# Designing a nanobody against a Stenotrophomonas DUF3757 protein

The target, a DUF3757 domain-containing protein from Stenotrophomonas: MKYVHGLLLLCLSTGVAGTAAAQEEHCPSPGSIRALPHGLYLVDDPGSPRWLGIAQGGVGGAVTGFASGIVRPHADDETIGFLHGCSYHLQRGEILLKHEDGNDLVALKNLPAWERKKGLFGIVYHECTGPAQVCRFSR

The starting binder, a 116-residue nanobody: EVQLVESGGGLVQAGGSLRLFCAASGFTISNYAVAWLRQAPGKRREWVALISTSGSGKYADSVKDRFTISRDNAKNTVSLQMNSLKPEDTAIYFCARVRHFDYDLWGQGTQVTVSS

Structure prediction before any mutation:
């Protein structure tokens, strides 16, 4: 029983990564989230959008990991949609972080990381469950 | 440790009423929409009612005007008032947490039996 060792030959794919660098974002890493009093969770890094979440009841505890990024498609082009937010596991429960205004229209980036799903009542959405850094999108 | 627990099920005569409760522990129910679903013997689980985070209720046509879903965020519960019960309402009733756009947490269910 053998694994293919990849060798080889790597295609140095010149991917499109560089083209979106100025506008491309990703879900915040779990380590960048500060848990504040009264159930507030904040990402306030320089040069990045501010992210906010509120756990009602104030009892969520520390952030323990990334759960998923969520985008709802807008109209006909399903790679463009509204950023619902990025969710994270807490010691007690879960929190959804949103951009400060909460209504950003974004284009999905790193498309293979996003899975199209149908939810309740036929609502279509895209979910990215990989590490936060691969859940990418641009404004 | 994150749980939903249903209660209030039982045996009731047709035309009677029953109130079910869904208690959340380990998380704050006010942050989530919550649904009631039911499963009769030999049938698929069907949606009954949903209450939004703002308290707006939606209902399946088969229970509209007979059932009322409500939430009590201070007690961390959701309830389902069931009036004018019929034998076809006999089922195991489940509450479920809606996370984003799917059910991600289910209670164990509570039996409701409506005798004719």
């Amino acid at each position: 029983m053998k694994y293919v060792h990849g060798l080889l030959l790597l295609c140095l794919s010149t991917g499109v990564a560089g083209t979106a660098a100025a506008q491309e974002e990703h879900c915040p890493s779990p380590g960048s989230i500060r848990a504040l009093p009264h159930g507030l969770y904040l990402v306030d890094d320089p040069g990045s959008p501010r992210w906010l979440g509120i756990a009602q009841g104030g009892v969520g505890g520390a952030v323990t990991g990334f759960a998923s990024g969520i985008v709802r498609p807008h109209a006909d082009d399903e790679t463009i949609g509204f950023l619902h937010g990025c969710s994270y596991h807490l010691q007690r429960g879960e929190i959804l972080l949103k951009h400060e205004d909460g209504n950003d229209l974004v284009a999905l980036k790193n498309l293979p990381a996003w899975e199209r799903k149908k939810g309740l009542f036929g609502i279509v959405y895209h979910e990215c469950t990989g590490p936060a850094q691969v859940c990418r999108f641009s404004r | 440790e994150v749980q939903l627990v249903e209660s209030g099920g039982g045996l009731v005569q047709a035309g009677g009423s029953l109130r079910l409760f869904c208690a959340a522990s380990g998380f704050t129910i006010s942050n989530y929409a919550v649904a009631w679903l039911r499963q009769a013997p030999g049938k698929r689980r069907e949606w009954v009612a949903l209450i939004s985070t703002s308290g707006s209720g939606k209902y399946a046509d088969s229970v509209k005007d007979r059932f009322t879903i409500s939430r009590d965020n201070a007690k961390n519960t959701v309830s389902l008032q069931m009036n004018s019960l019929k034998p076809e309402d006999t089922a195991i009733y489940f509450c479920a947490r809606v996370r984003h756009f799917d059910y991600d947490l289910w209670g164990q269910g509570t039996q409701v039996t409506v005798s004719s």

The site on the target spans strands bearing hydrophobic residues (I70, I95, L96, L120, I123, Y125) and polar ones (R72, H84, S87, E94, K118), with loops contributing Q56 to G58 and F121. Numbering runs sequentially along each chain and follows no antibody scheme. All structures and outcomes here are computed, and none is confirmed by experiment.

## 1. R99F

Binder R99, in CDR3, forms a salt bridge with target E94 and hydrogen bonds with S68 and S87. Does R99F disrupt the association?

Yes, predicted association is disrupted, and the starting design remains the baseline. The variant has no reliable placement; losing those polar links probably goes uncompensated in this setting.

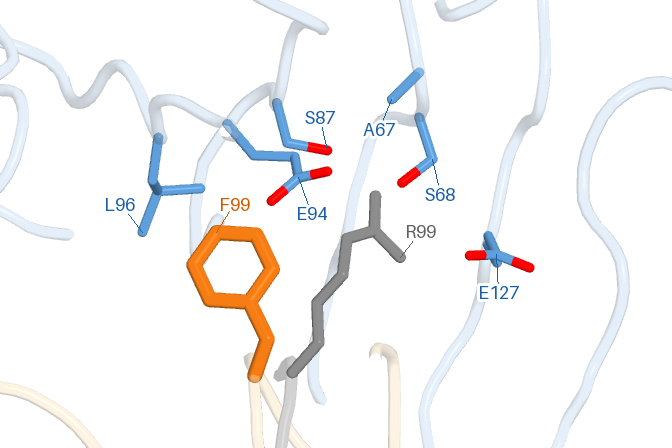
R99F, with the old side chain gray, the new one orange and target residues, including S68, S87 and E94, blue. Here and below, any dashes link polar atoms that lie close in one sampled model; a bond that most other predictions lack is treated as absent in the text.

## 2. Y32G, L50S and Y103T

Binder Y103 rests on target L120, while binder Y32 and L50 graze target E94 and F121, respectively. How would you characterise the impact of Y32G, L50S and Y103T on the bound state?

The modelled bound state is destabilised, and its geometry is uncertain. All three side chains shrink, which may cost packing, but none can be blamed individually.

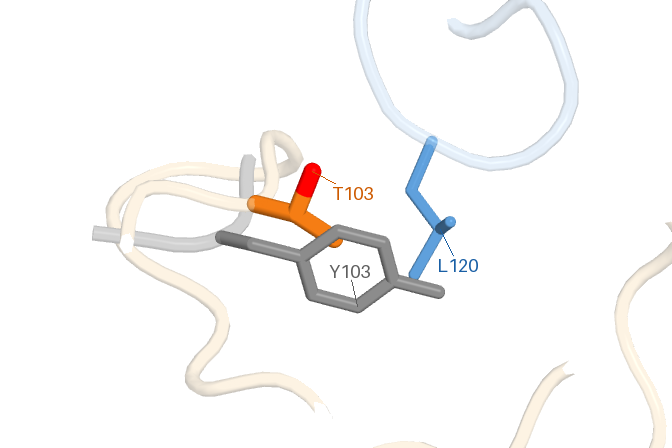
Y103T beside target L120.

## 3. V98Y, F101P and D102G

Binder F101 nestles among target I70, R72, H84, I123 and Y125, and its backbone hydrogen-bonds to that of target L120. Binder V98 touches the same leucine, and binder D102 hydrogen-bonds to target Y125. Could you tell me whether V98Y, F101P and D102G improve affinity?

No, predicted affinity drops, and no dependable pose emerges. Proline lacks both an aromatic ring and a backbone NH, making it a plausible cause, though the other changes may contribute.

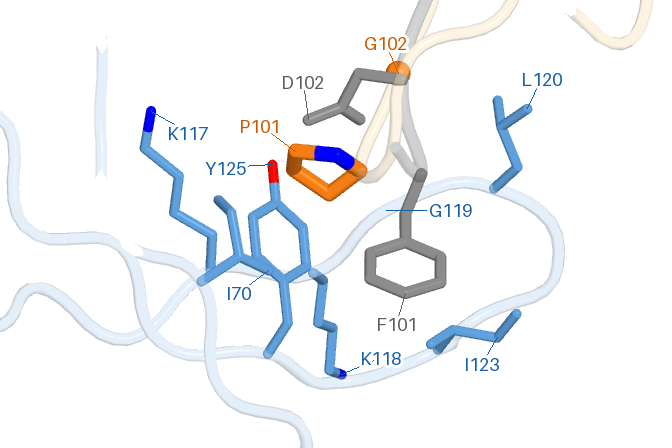
F101P and D102G laid onto the earlier pose, near target I70, L120 and Y125.

## 4. N31T

Binder N31, in CDR1, lies against target Q56 and hydrogen-bonds to its backbone. Is binding lower or higher after N31T?

Far higher, by prediction, and this variant becomes the baseline. T31 still touches and hydrogen-bonds with target Q56, and adds a bond to the backbone of G57. Binder T28 gains a backbone bond to that glycine, and binder Y32 settles against both target residues. The compact threonine seems to let the two loops fit more closely.

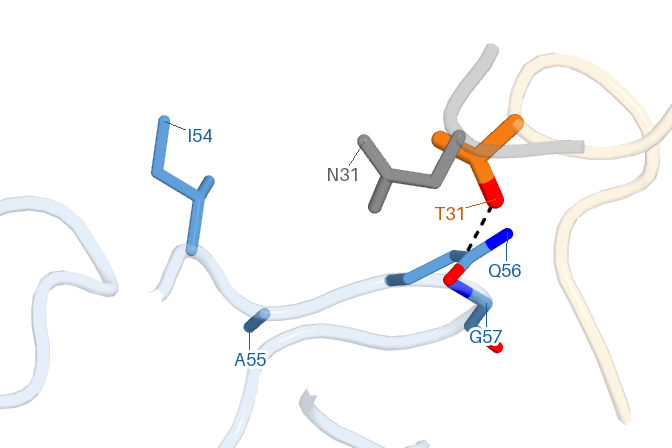
N31T beside target Q56 and G57.

## 5. H100S

Binder H100, in CDR3, now sits against target I70, H84 and L96. Does H100S disrupt the association?

Yes, computed association is severely disrupted, so the baseline stands. Serine only brushes target I70 and H84, suggesting that this version of the loop relies on the ring's packing.

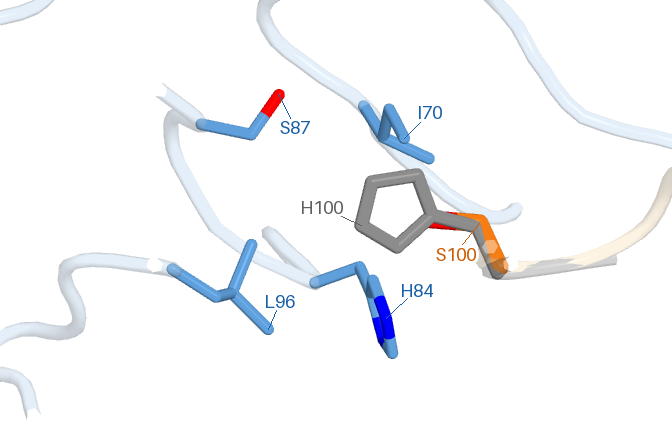
H100S near target I70, H84 and L96.

## 6. Y32W, R99F and D102M

Binder Y32 touches target Q56 and G57 and hydrogen-bonds to E94. Binder R99 bonds with target S87 and E94, while binder D102 touches target G119 and hydrogen-bonds to Y125. What do Y32W, R99F and D102M do to the bound state?

The modelled bound state is stabilised, and all three changes enter the baseline. W32 covers target Q56, G57 and E94; F99 lies across target Q56, E94, I95 and L96; and M102 meets target I70 and Y125. The pose shifts, bringing binder L50 onto target L120 and parting binder T28 from target G57.

Nonpolar packing apparently replaces the polar links. Since R99F alone was unfavourable in the starting design, its value probably depends on the surrounding changes.

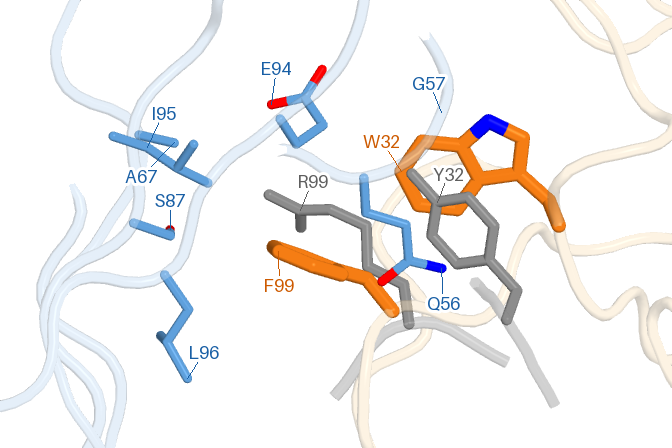
R99F and Y32W near target Q56, G57, E94 and L96.

## 7. F99K

Binder F99 spans target Q56, E94, I95 and L96. Would you tell me whether F99K improves affinity?

No, predicted affinity drops sharply. Lysine restores the hydrogen bond to target S87 and the salt bridge to E94, but the ring's contacts disappear and binder W32 loses touch with that glutamate. In this pose, packing appears to be worth more than charge pairing.

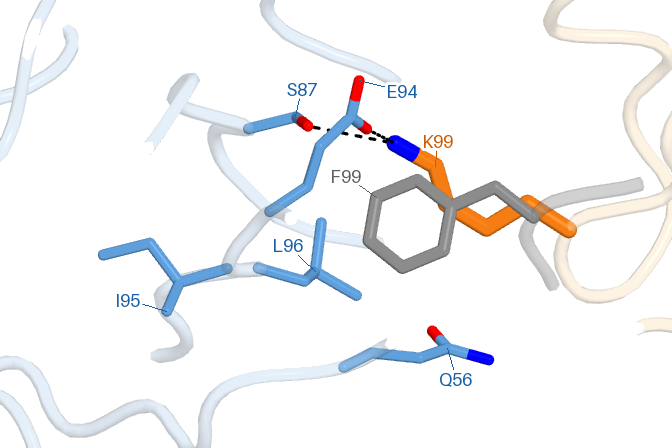
F99K near target S87, E94 and L96.

## 8. Y103L

Binder Y103, in CDR3, lies over target G119 and L120. Is binding lower or higher after Y103L?

Predicted binding is much lower, and the binder cannot be placed with confidence. Leucine is hydrophobic, but may lack the broad, flat face that suits this stretch of strand.

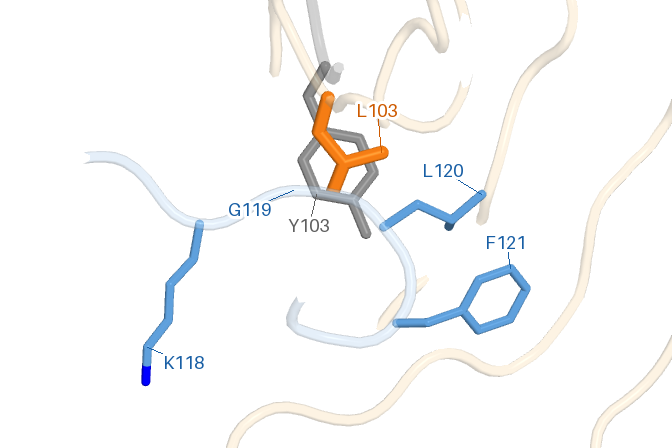
Y103L beside target G119 and L120.

## 9. Y103V

The baseline still has Y103 against target G119 and L120. Does Y103V disrupt the association?

Yes, modelled association is badly disrupted, again without a trustworthy pose. With two aliphatic replacements faring poorly, tyrosine's ring, reach or hydroxyl probably matters.

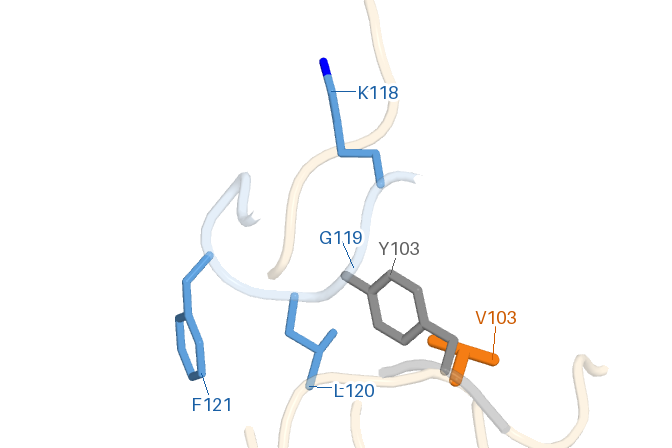
Y103V beside target G119 and L120.

## 10. L50V, K58S and F99W

In the binder's CDR2, L50 contacts target L120 and K58 skims target F121. Binder F99 covers target Q56 and E94 to L96. How do L50V, K58S and F99W affect the bound state?

The computed bound state is greatly destabilised. V50 and W99 retain their predecessors' partners, and W99 adds target S87. However, S58 makes no lasting contact, and binder T31 stops packing against target G57. These modest differences neither explain so large a loss nor single out one change.

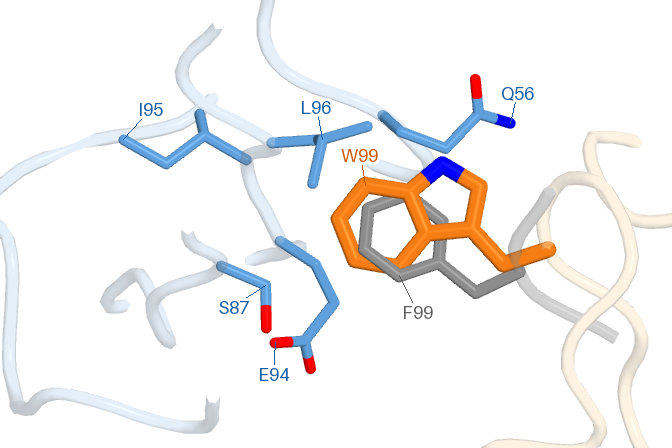
F99W near target Q56, S87, E94 and L96.

## 11. H100S

In the present baseline, binder H100 leans only on target L96. Could you say whether H100S improves affinity here?

Yes, predicted affinity improves, and S100 joins the baseline. Its hydroxyl hydrogen-bonds to target H84. The same change was very costly in variant 5; after the pose shift, histidine seemingly has less packing to lose and serine is better placed to bond.

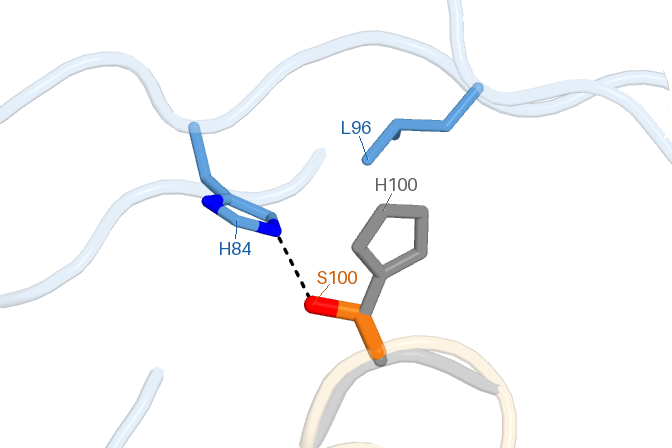
H100S near target H84 and L96.

## 12. R97G, F99Q and F101M

In the binder's CDR3, R97 forms a salt bridge with target E94, F99 covers the patch around target L96, and F101 sits among target I70, R72, H84, I123 and Y125. Is binding lower or higher after R97G, F99Q and F101M?

Far lower, by prediction, with no convincing pose. Removing a salt bridge and two aromatic rings probably strips away much of the loop's grip, though their shares cannot be separated.

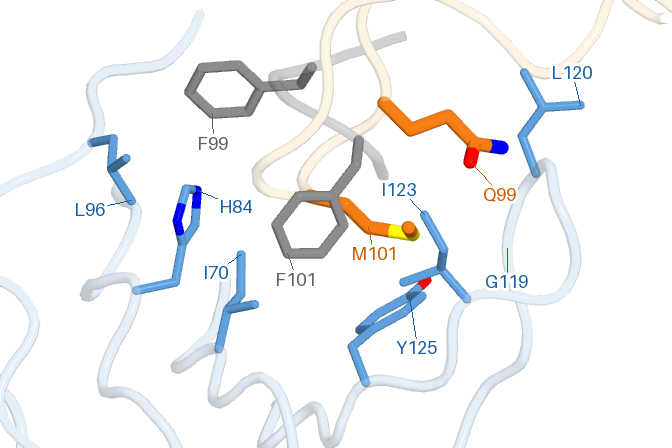
F101M and F99Q near target I70, H84, L96 and Y125.

## 13. W32Y

Binder W32, in CDR1, presses against target Q56, G57 and E94. Does W32Y, a return to the original residue, disrupt the association?

Yes, predicted association is strongly disrupted, so W32 stays. Tyrosine keeps only the contact with target G57. This isolates tryptophan's contribution in the current baseline, where its larger ring likely bridges the target's loop and strand.

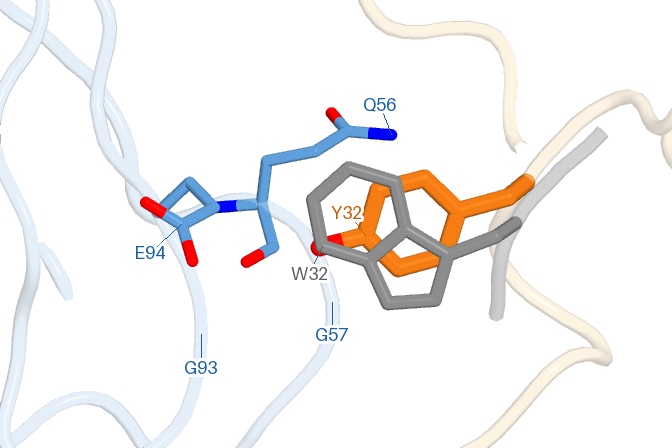
W32Y near target Q56, G57 and E94.

## 14. D104Y

Binder D104, in CDR3, sits close to target E94, which is also negative. How would you characterise the impact of D104Y on the bound state?

The modelled bound state is destabilised, and D104 is kept. Tyrosine removes the like-charge pairing, hydrogen-bonds to target S68 and S87, and rests against the latter. These seemingly helpful contacts do not explain the result.

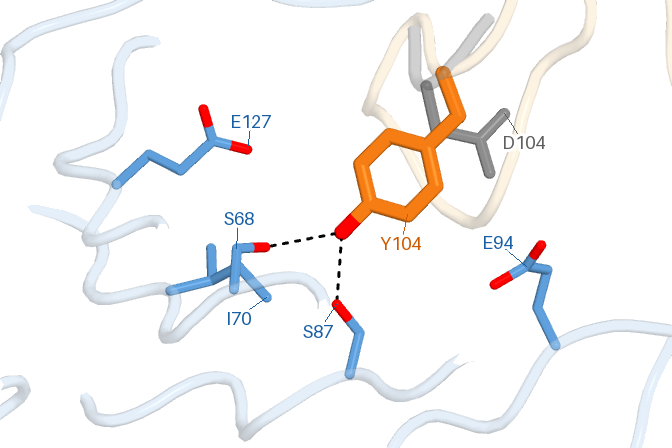
D104Y near target S68, S87 and E94.

## 15. L50I, R97G and F99W

Binder L50 touches target L120, binder R97 pairs with target E94, and binder F99 covers target Q56 and E94 to L96. Would you tell me whether L50I, R97G and F99W improve affinity?

No, predicted affinity drops steeply, leaving the pose unresolved and the baseline unchanged. The lost salt bridge or the bulkier ring could be responsible, but none of these changes is tested alone.

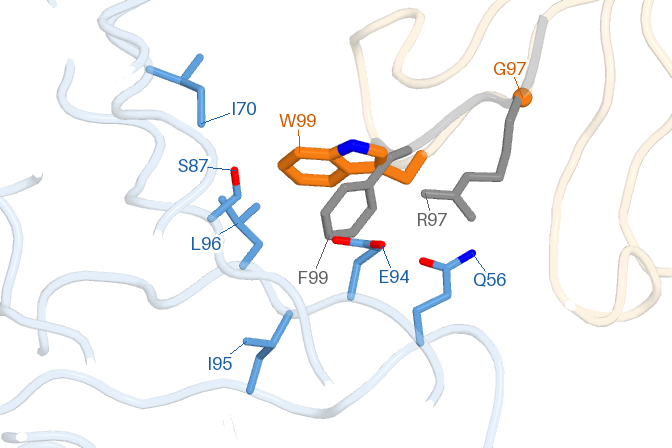
F99W and R97G laid onto the earlier pose, near target Q56, E94 and L96.

## Which design comes out best?

Variant 11 does, carrying N31T, Y32W, R99F, H100S and D102M. It is predicted to bind far better than the starting design, with a confidently modelled interface.

Its sequence: EVQLVESGGGLVQAGGSLRLFCAASGFTISTWAVAWLRQAPGKRREWVALISTSGSGKYADSVKDRFTISRDNAKNTVSLQMNSLKPEDTAIYFCARVFSFMYDLWGQGTQVTVSS

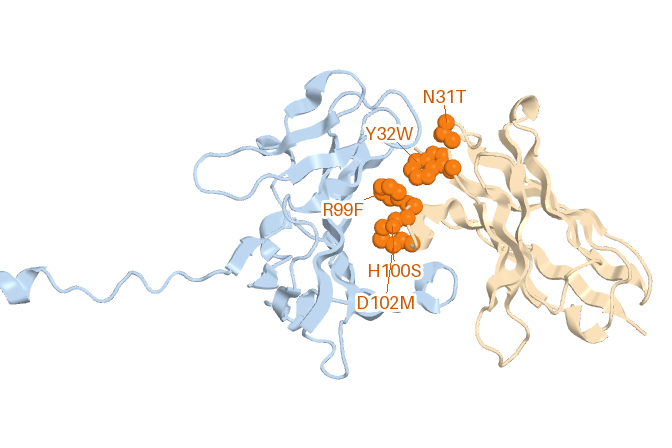
The final complex, with the target pale blue, the binder pale orange and side chains that differ from the start as orange spheres.

## What does this target want from a binder?

In CDR1, the predictions favour threonine at 31 beside target Q56 and tryptophan at 32 reaching from that loop to target E94. In CDR3, they favour broad nonpolar packing: F99 over target I95 and L96, M102 against target I70 and Y125, and Y103 over target G119 and L120. With these in place, a small hydrogen-bonding serine at 100 suits target H84.

The favoured design also keeps aromatic F101 among target I70, I123 and Y125, positive R97 paired with target E94, and W47 and L50 against target F121 and L120, respectively. Support for these and for M102 is less direct, since none is changed alone.

Within that design, the predictions argue against leucine or valine at 103, lysine at 99, tyrosine at 32 or 104, and combinations that remove R97 or F101 or put tryptophan at 99. Added polar contacts do not ensure a gain, and the best choices at binder positions 99 and 100 appear to depend on their neighbours and the pose.